# Side-chain replacements in a minibinder against a DUF488 protein

The target is a DUF488 family protein from Eubacteriales.

Target sequence: MKNKISGKVYTASVSRIKELAEFCAEIWLITRAGKDIAGTIRVRGLSPGPALYQDYLEKWKDADPERWWPQYQARFKEELKQPEKRAALHRLWLLLREGKNVALVCFCPDYRYCHRTIVGDLLREKGVAVEEMSPLADRKERKSGEFFIQEAFNFGL

Starting minibinder: MKKIDLFEAFYITYLILEKNGISFEAYEKYALYKAGIASPEEAEKVLKDKNYEIYEELYKIFMGGEL

Folding the sequences together gives this model.
């Protein structure tokens, strides 16, 4: 009876923008800093907030991510409660409700330690189909056909 | 004590916006103003809207959705 979410979310690095443009209605650059990239829309509301981003730059980017990721993740999840991030999530929800596919892209080389994955995981918990398109995720999932199982998995609740 | 889910809050917000002819962009500006991100000048049109009580109701619903 209530609204169904039919659009899919893709999380990826900026290196996949050209491929994503073939099947995504919008490509959201969810970074706080850096140059604008043609074909994307910058959505700072889904990027780490200024304080979290500064701590990452000063303390964590060059350290072992297993040591700082739990704190980063906890802080970013708290930021998702803030009005700016909620507004960005609502705008995303509107697109997905219309059946549009949306990509969330950032510069991080490893999706396991990236805020795009935190957003993706939240969306999966809410029943949205989400696929990470990093080469690392492909390598982990390609053996025995597991990649097709992920794509065939129906998140349309 | 009962809380609504984030997507339920979004759906209720969407219905109220449609019923009242309020764009998501206007509501977004109000929410950013309440968060201290948009200035009163940037939100002037929304703050002077004769239906400003609807924005306040929306904000409570919007912020009440559980992640």
């Amino acid at each position: 009876m209530k609204n169904k979410i039919s659009g899919k979310v893709y999380t990826a690095s900026v290196s996949r923008i050209k491929e994503l443009a073939e099947f995504c209605a919008e490509i959201w650059l969810i970074t706080r800093a850096g140059k604008d990239i043609a074909g994307t829309i910058r959505v700072r509301g889904l990027s780490p907030g200024p304080a979290l981003y500064q701590d990452y730059l000063e303390k964590w980017k060059d350290a072992d991510p297993e040591r700082w990721w739990p704190q980063y993740q906890a802080r970013f999840k708290e930021e998702l409660k803030q009005p700016e991030k909620r507004a960005a999530l609502h705008r995303l929800w509107l697109l997905l409700r219309e059946g549009k596919n949306v990509a969330l892209v950032c510069f991080c080389p490893d999706y396991r330690y990236c805020h795009r994955t935190i957003v993706g995981d939240l969306l999966r918990e809410k029943g949205v189909a989400v696929e990470e398109m990093s080469p690392l995720a492909d390598r982990k999932e390609r053996k025995s056909g597991e990649f097709f199982i992920q794509e065939a998995f129906n998140f349309g609740l | 004590m009962k809380k609504i889910d984030l997507f339920e809050a979004f759906y209720i917000t969407y219905l109220i916006l449609e019923k009242n002819g309020i764009s998501f962009e206007a509501y977004e500006k109000y929410a950013l103003y309440k968060a201290g991100i948009a200035s009163p000048e940037e939100a002037e049109k929304v703050l002077k809207d004769k239906n400003y009580e609807i924005y306040e109701e929306l904000y409570k619903i919007f912020m009440g959705g559980e992640l």

Every structure and outcome here is predicted by computation, and none has been measured.

## Round 1: F10E and Y14I

With F10E and Y14I in the binder's first helix, the design ranks far lower than the starting baseline. Binder Phe10 originally lies against target Leu89, His90 and Trp93, while binder Tyr14 meets target Trp93 and Leu94 and hydrogen-bonds to Arg97. The variant cannot be placed reliably on the target. Burying a charge on this largely nonpolar surface is a plausible cause, though the smaller side chain at position 14 may contribute.

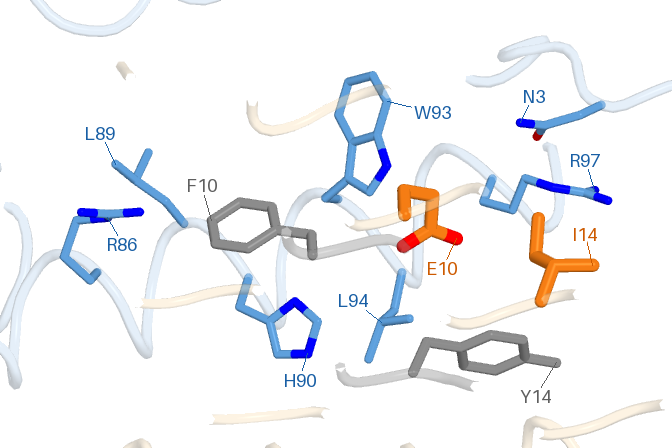
F10E and Y14I near target Leu89, His90, Trp93, Leu94 and Arg97, with old side chains gray, new ones orange and target residues blue. These views use one predicted model apiece and draw its polar contacts as dashes; the discussion ignores those that don't recur across predictions.

## Round 2: F7T and Y14L

The first-helix pair F7T and Y14L ranks lower than the baseline. Binder Thr7 still reaches target Trp93 and Lys126 but loses Ile5 and Val128. Binder Leu14 keeps the tyrosine's neighbours without its hydrogen bond to target Arg97. Either ring may be missed, since both replacements give up interactions.

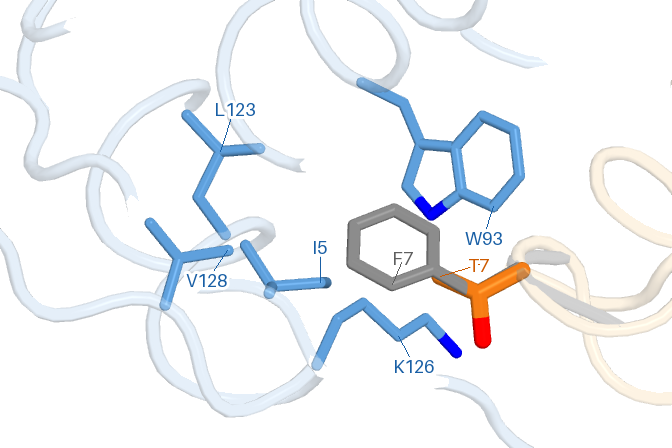
F7T beside target Ile5, Trp93, Lys126 and Val128.

## Round 3: G65A and L67V

G65A and L67V, in the binder's C-terminal tail, rank higher, and both enter the baseline. Binder Ala65 preserves a backbone hydrogen bond to target Arg86. Binder Val67 sits against target Leu80, Lys81 and Leu122 as leucine did, although the tail's backbone hydrogen bonds to target Lys126 disappear. The contacts do not explain the gain. Alanine and the beta-branched valine may both restrain a flexible tail, but neither can be credited alone.

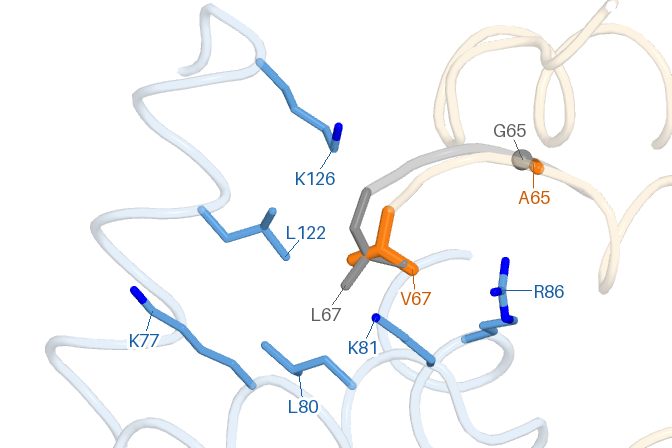
G65A and L67V with target Leu80, Lys81, Arg86, Leu122 and Lys126.

## Round 4: A35K

A35K, in the second helix, ranks far lower. Binder Ala35 rests against target Pro83, whereas the lysine finds no lasting partner. This close approach probably suits a small nonpolar side chain better than a long, charged one.

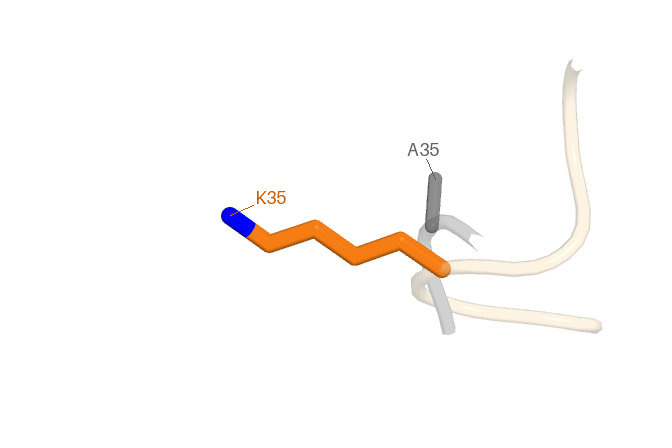
A35K with the old binder laid onto the new pose and no target residue near enough to draw.

## Round 5: F24Y and E66L

Combining F24Y in the second helix with E66L in the tail gives a much lower rank. Binder Tyr24 retains the ring's contacts with target His90, Arg91 and Leu94 and adds a hydrogen bond to the backbone of target Ala87. However, binder Glu25 and Glu28 lose their salt bridges to target Arg91, and binder position 66 loses its faint contact with target Lys126. Accommodating the hydroxyl may disturb the second helix, although the tail leucine could also be responsible.

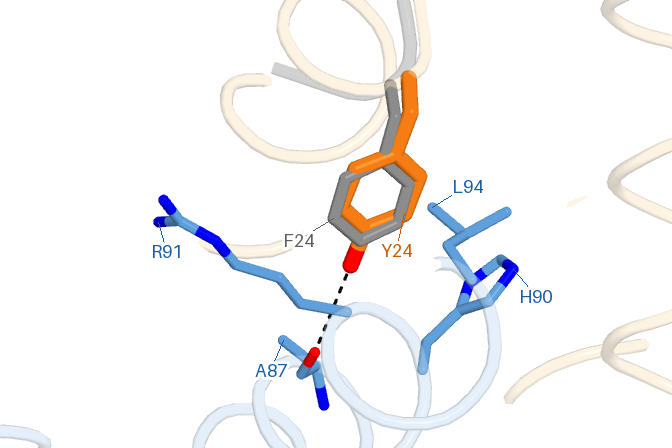
F24Y among target Ala87, His90, Arg91 and Leu94.

## Round 6: E25K

The rank is essentially unchanged by E25K in the second helix, and the baseline keeps its glutamate. Binder Glu25 forms a salt bridge with target Arg91, while the lysine has no stable contact. That bridge appears dispensable, perhaps because binder Glu28 pairs with the same arginine. Its loss alone is therefore unlikely to explain round 5.

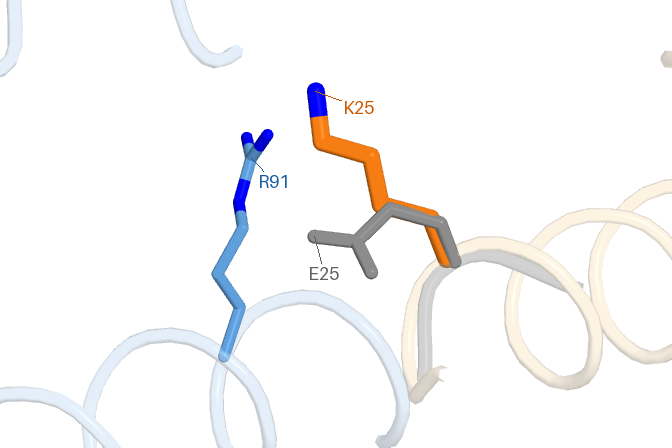
E25K next to target Arg91.

## Round 7: L32W and Y59K

The design carrying L32W in the second helix and Y59K in the fourth ranks far lower. Binder Leu32 lies against target Glu84, which the bulkier tryptophan only grazes. Target Pro83 loses its contacts with both binder position 59 and binder Ala35. As in round 4, uncovering this proline may be costly, though the effects of the two replacements cannot be separated.

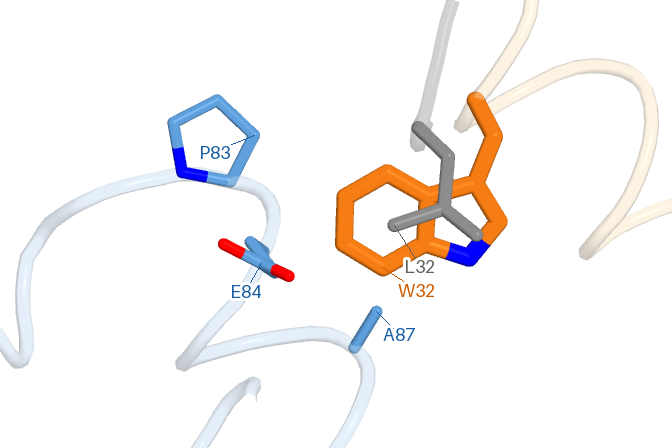
L32W near target Pro83, Glu84 and Ala87.

## Round 8: L6F and F10M

Together, L6F and F10M in the first helix rank far below the baseline. Binder Phe6 makes fuller contact with target Arg86 and Leu89 than leucine did. Binder Met10 keeps target His90 and Trp93 but loses Leu89. A flexible methionine may be a poor substitute for a flat ring here, or the added bulk at position 6 may crowd it.

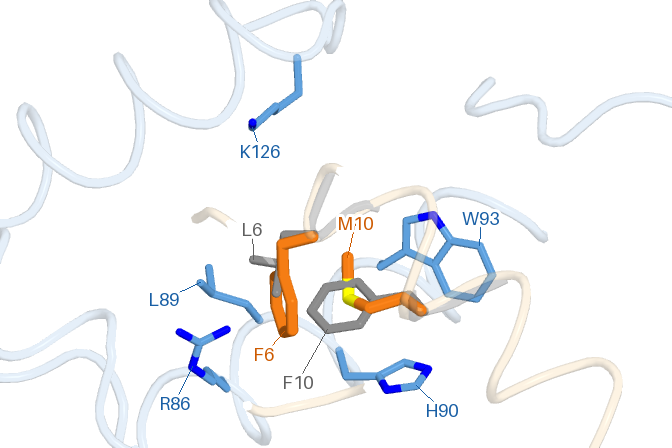
L6F and F10M with target Arg86, Leu89, His90 and Trp93.

## Round 9: F10M and Y59S

Pairing F10M with Y59S in the fourth helix also ranks far lower. This time binder Met10 retains target Leu89, His90 and Trp93 and adds a backbone hydrogen bond to His90, while binder Ser59 loses the tyrosine's contact with target Pro83. Both the methionine and the uncovered proline recur from earlier low-ranking designs, so either could account for the drop.

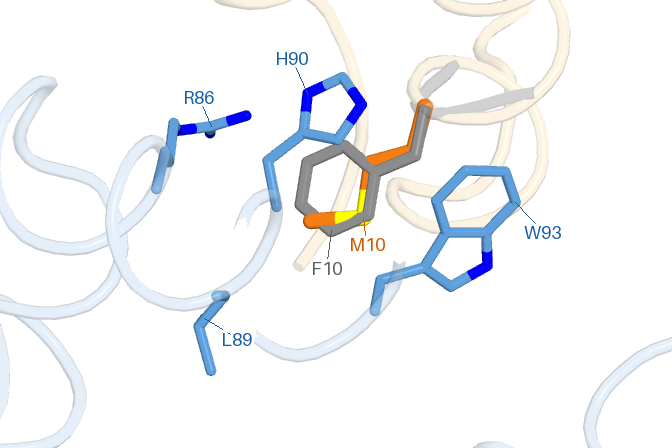
F10M facing target Arg86, Leu89, His90 and Trp93.

## Round 10: F10I

On its own, F10I ranks far lower. Binder Ile10 touches the same target residues as phenylalanine: Leu89, His90 and Trp93. Contacts around it rearrange, with binder Phe7 trading target Val128 for Leu123 and binder Tyr11 leaving target Arg97. Hydrophobicity alone seems insufficient at position 10, where an aromatic ring probably fits the target's histidine and tryptophan better than a branched chain.

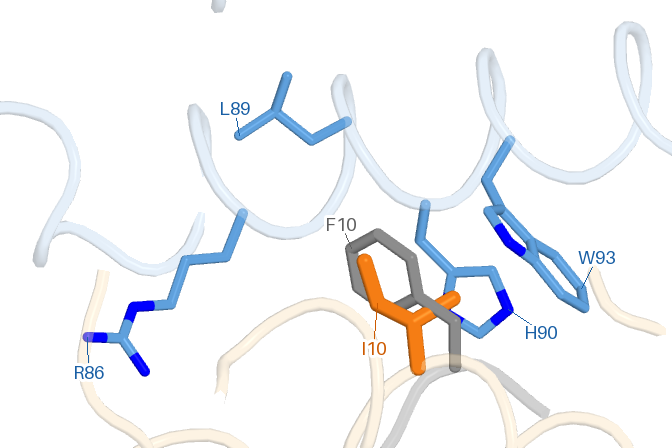
F10I beside target Leu89, His90 and Trp93.

## Round 11: L6P

A much lower rank follows L6P, at the start of the first helix. Binder Leu6 only brushes target Arg86, Leu89 and Lys126, yet with proline there is no dependable model of the complex. Proline may distort the local backbone, or the leucine may provide more nonpolar cover than its light contacts suggest.

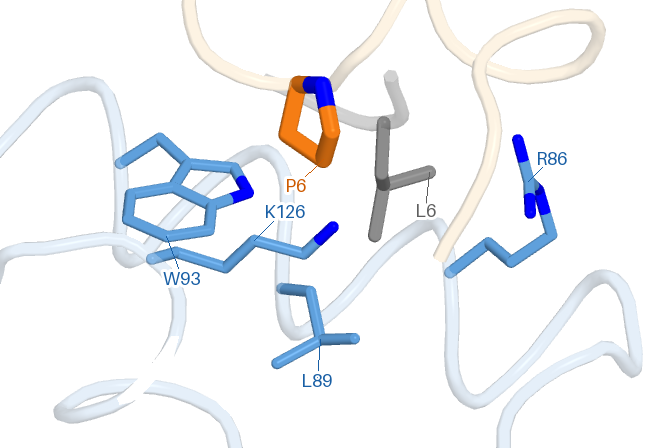
L6P near target Arg86, Leu89, Trp93 and Lys126.

## Round 12: V67A

Shortening the binder's last residue with V67A lowers the rank. Binder Val67 nestles against target Leu80, Lys81 and Leu122. Alanine gives up those contacts and forms a backbone hydrogen bond to target Lys126. The exchange suggests that covering this mostly nonpolar patch is worth more than the hydrogen bond.

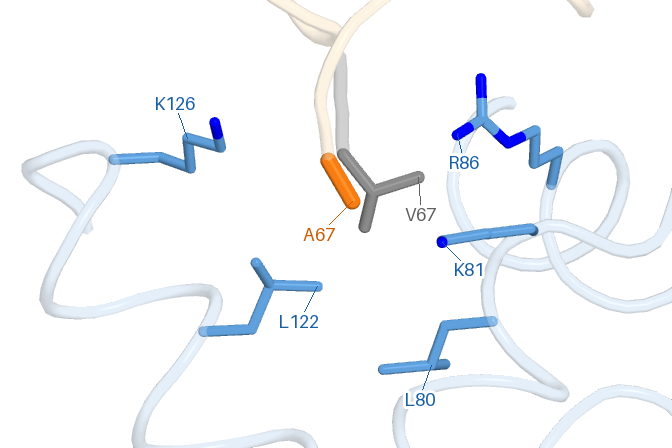
V67A with target Leu80, Lys81, Leu122 and Lys126.

## Round 13: F7E

F7E, in the first helix, ranks far lower. Binder Phe7 lies against target Trp93, Lys126 and Val128, whereas glutamate only skims target Asn3, Trp93 and Lys126. The binder shifts: its Phe10 moves from target Leu89 and His90 to Ile5, Leu94 and Arg97, and its Asp5 loses the salt bridge to target Lys126. The ring at position 7 probably holds the helix in place through nonpolar contact that a carboxylate cannot supply, even beside a lysine.

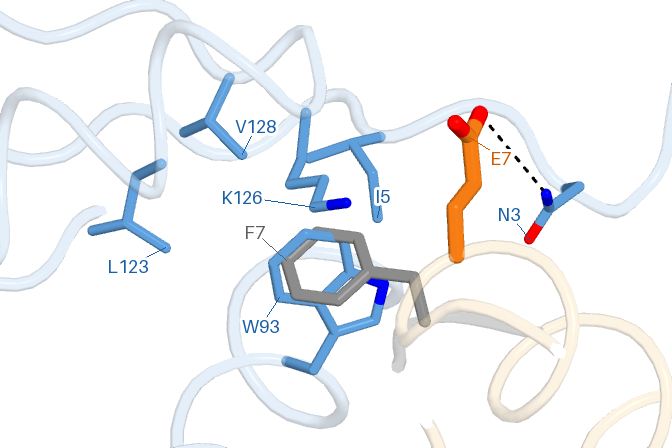
F7E among target Asn3, Ile5, Trp93, Lys126 and Val128.

## Round 14: F62Q

With F62Q in the fourth helix, the design ranks higher and becomes the baseline. Binder Gln62 keeps the backbone hydrogen bond to target Arg86 but sheds the ring's contacts with Arg86 and Ala87. Target Glu84 now meets binder Ala35 in place of Leu32. The contacts offer no clear reason for the gain, though a polar, helix-friendly glutamine may sit more comfortably beside the charged arginine.

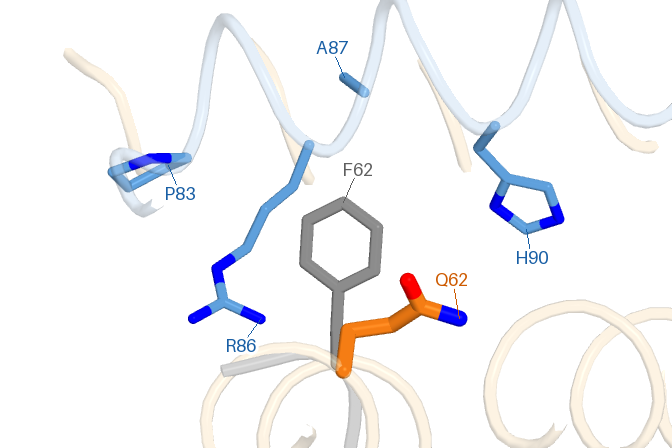
F62Q beside target Pro83, Arg86, Ala87 and His90.

## Round 15: E66H

The tail replacement E66H ranks about level with the baseline and is not kept. Glutamate and histidine alike make only glancing contact with target Lys126, so a negative charge at binder position 66 appears to contribute little.

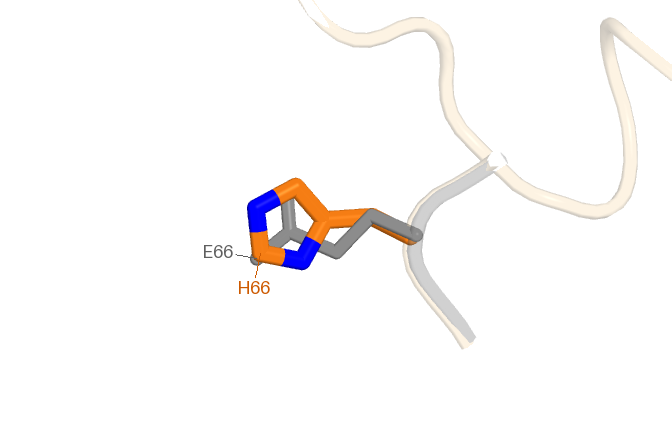
E66H, with no target residue close enough to be shown.

## Round 16: L6E

L6E, in the first helix, sends the design far lower. In the current baseline, binder Leu6 rests against target Leu89 and Lys126, but with glutamate the binder's placement becomes uncertain. Taken with L6P, this suggests a need for nonpolar cover over target Leu89 that attraction to the nearby lysine cannot replace.

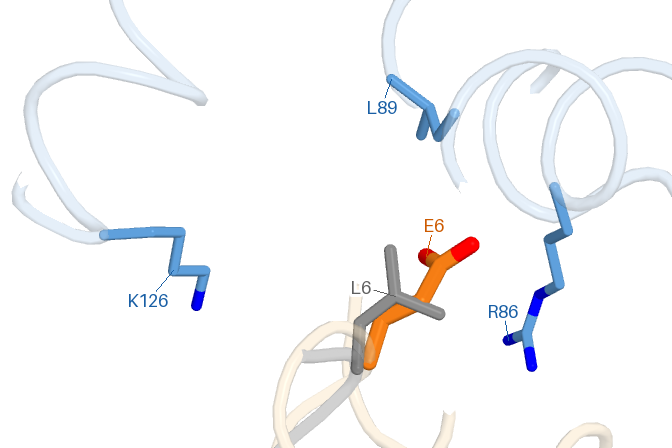
L6E near target Arg86, Leu89 and Lys126.

## The final design

The best design comes from round 14 and carries F62Q, G65A and L67V. It ranks far higher than the starting minibinder, and its interface is predicted with confidence.

Final sequence: MKKIDLFEAFYITYLILEKNGISFEAYEKYALYKAGIASPEEAEKVLKDKNYEIYEELYKIQMGAEV

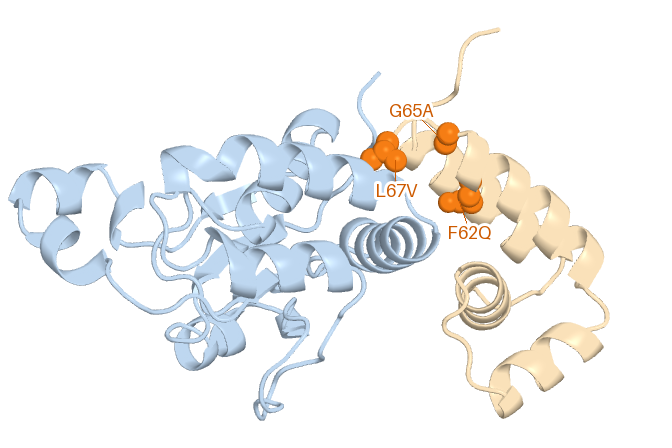
The whole final complex, with the target pale blue, the binder pale orange and the side chains changed by F62Q, G65A and L67V as orange spheres.

## What this target wants from a binder

The predictions favor an aromatic, nonpolar face against the target helix bearing Leu89, His90, Trp93 and Leu94. Binder Leu6, Phe7 and Phe10 have the clearest support, since single replacements at each rank far lower. Binder Tyr11, Thr13, Tyr14 and Phe24 extend that face, although their individual contributions are not isolated. At its edges, binder Asp5 and Glu28 form modelled salt bridges with target Lys126 and Arg91, respectively.

Over target Pro83, the favored arrangement has a small Ala35 on the binder, joined by its Tyr59 and Met63. Beside target Arg86, glutamine is preferred to phenylalanine at binder position 62. In the tail, Ala65 and Val67 are favored as a pair, and position 67 appears to need more bulk than alanine to cover target Leu80 and Leu122. Binder positions 25 and 66 tolerate lysine and histidine, respectively.

The predictions argue against glutamate at binder positions 6 and 7, proline at 6, a nonaromatic residue at 10 and lysine at 35. An added hydrogen bond does not ensure a higher rank, and preserving the fit of the nonpolar side chains appears to be the better guide to predicted binding.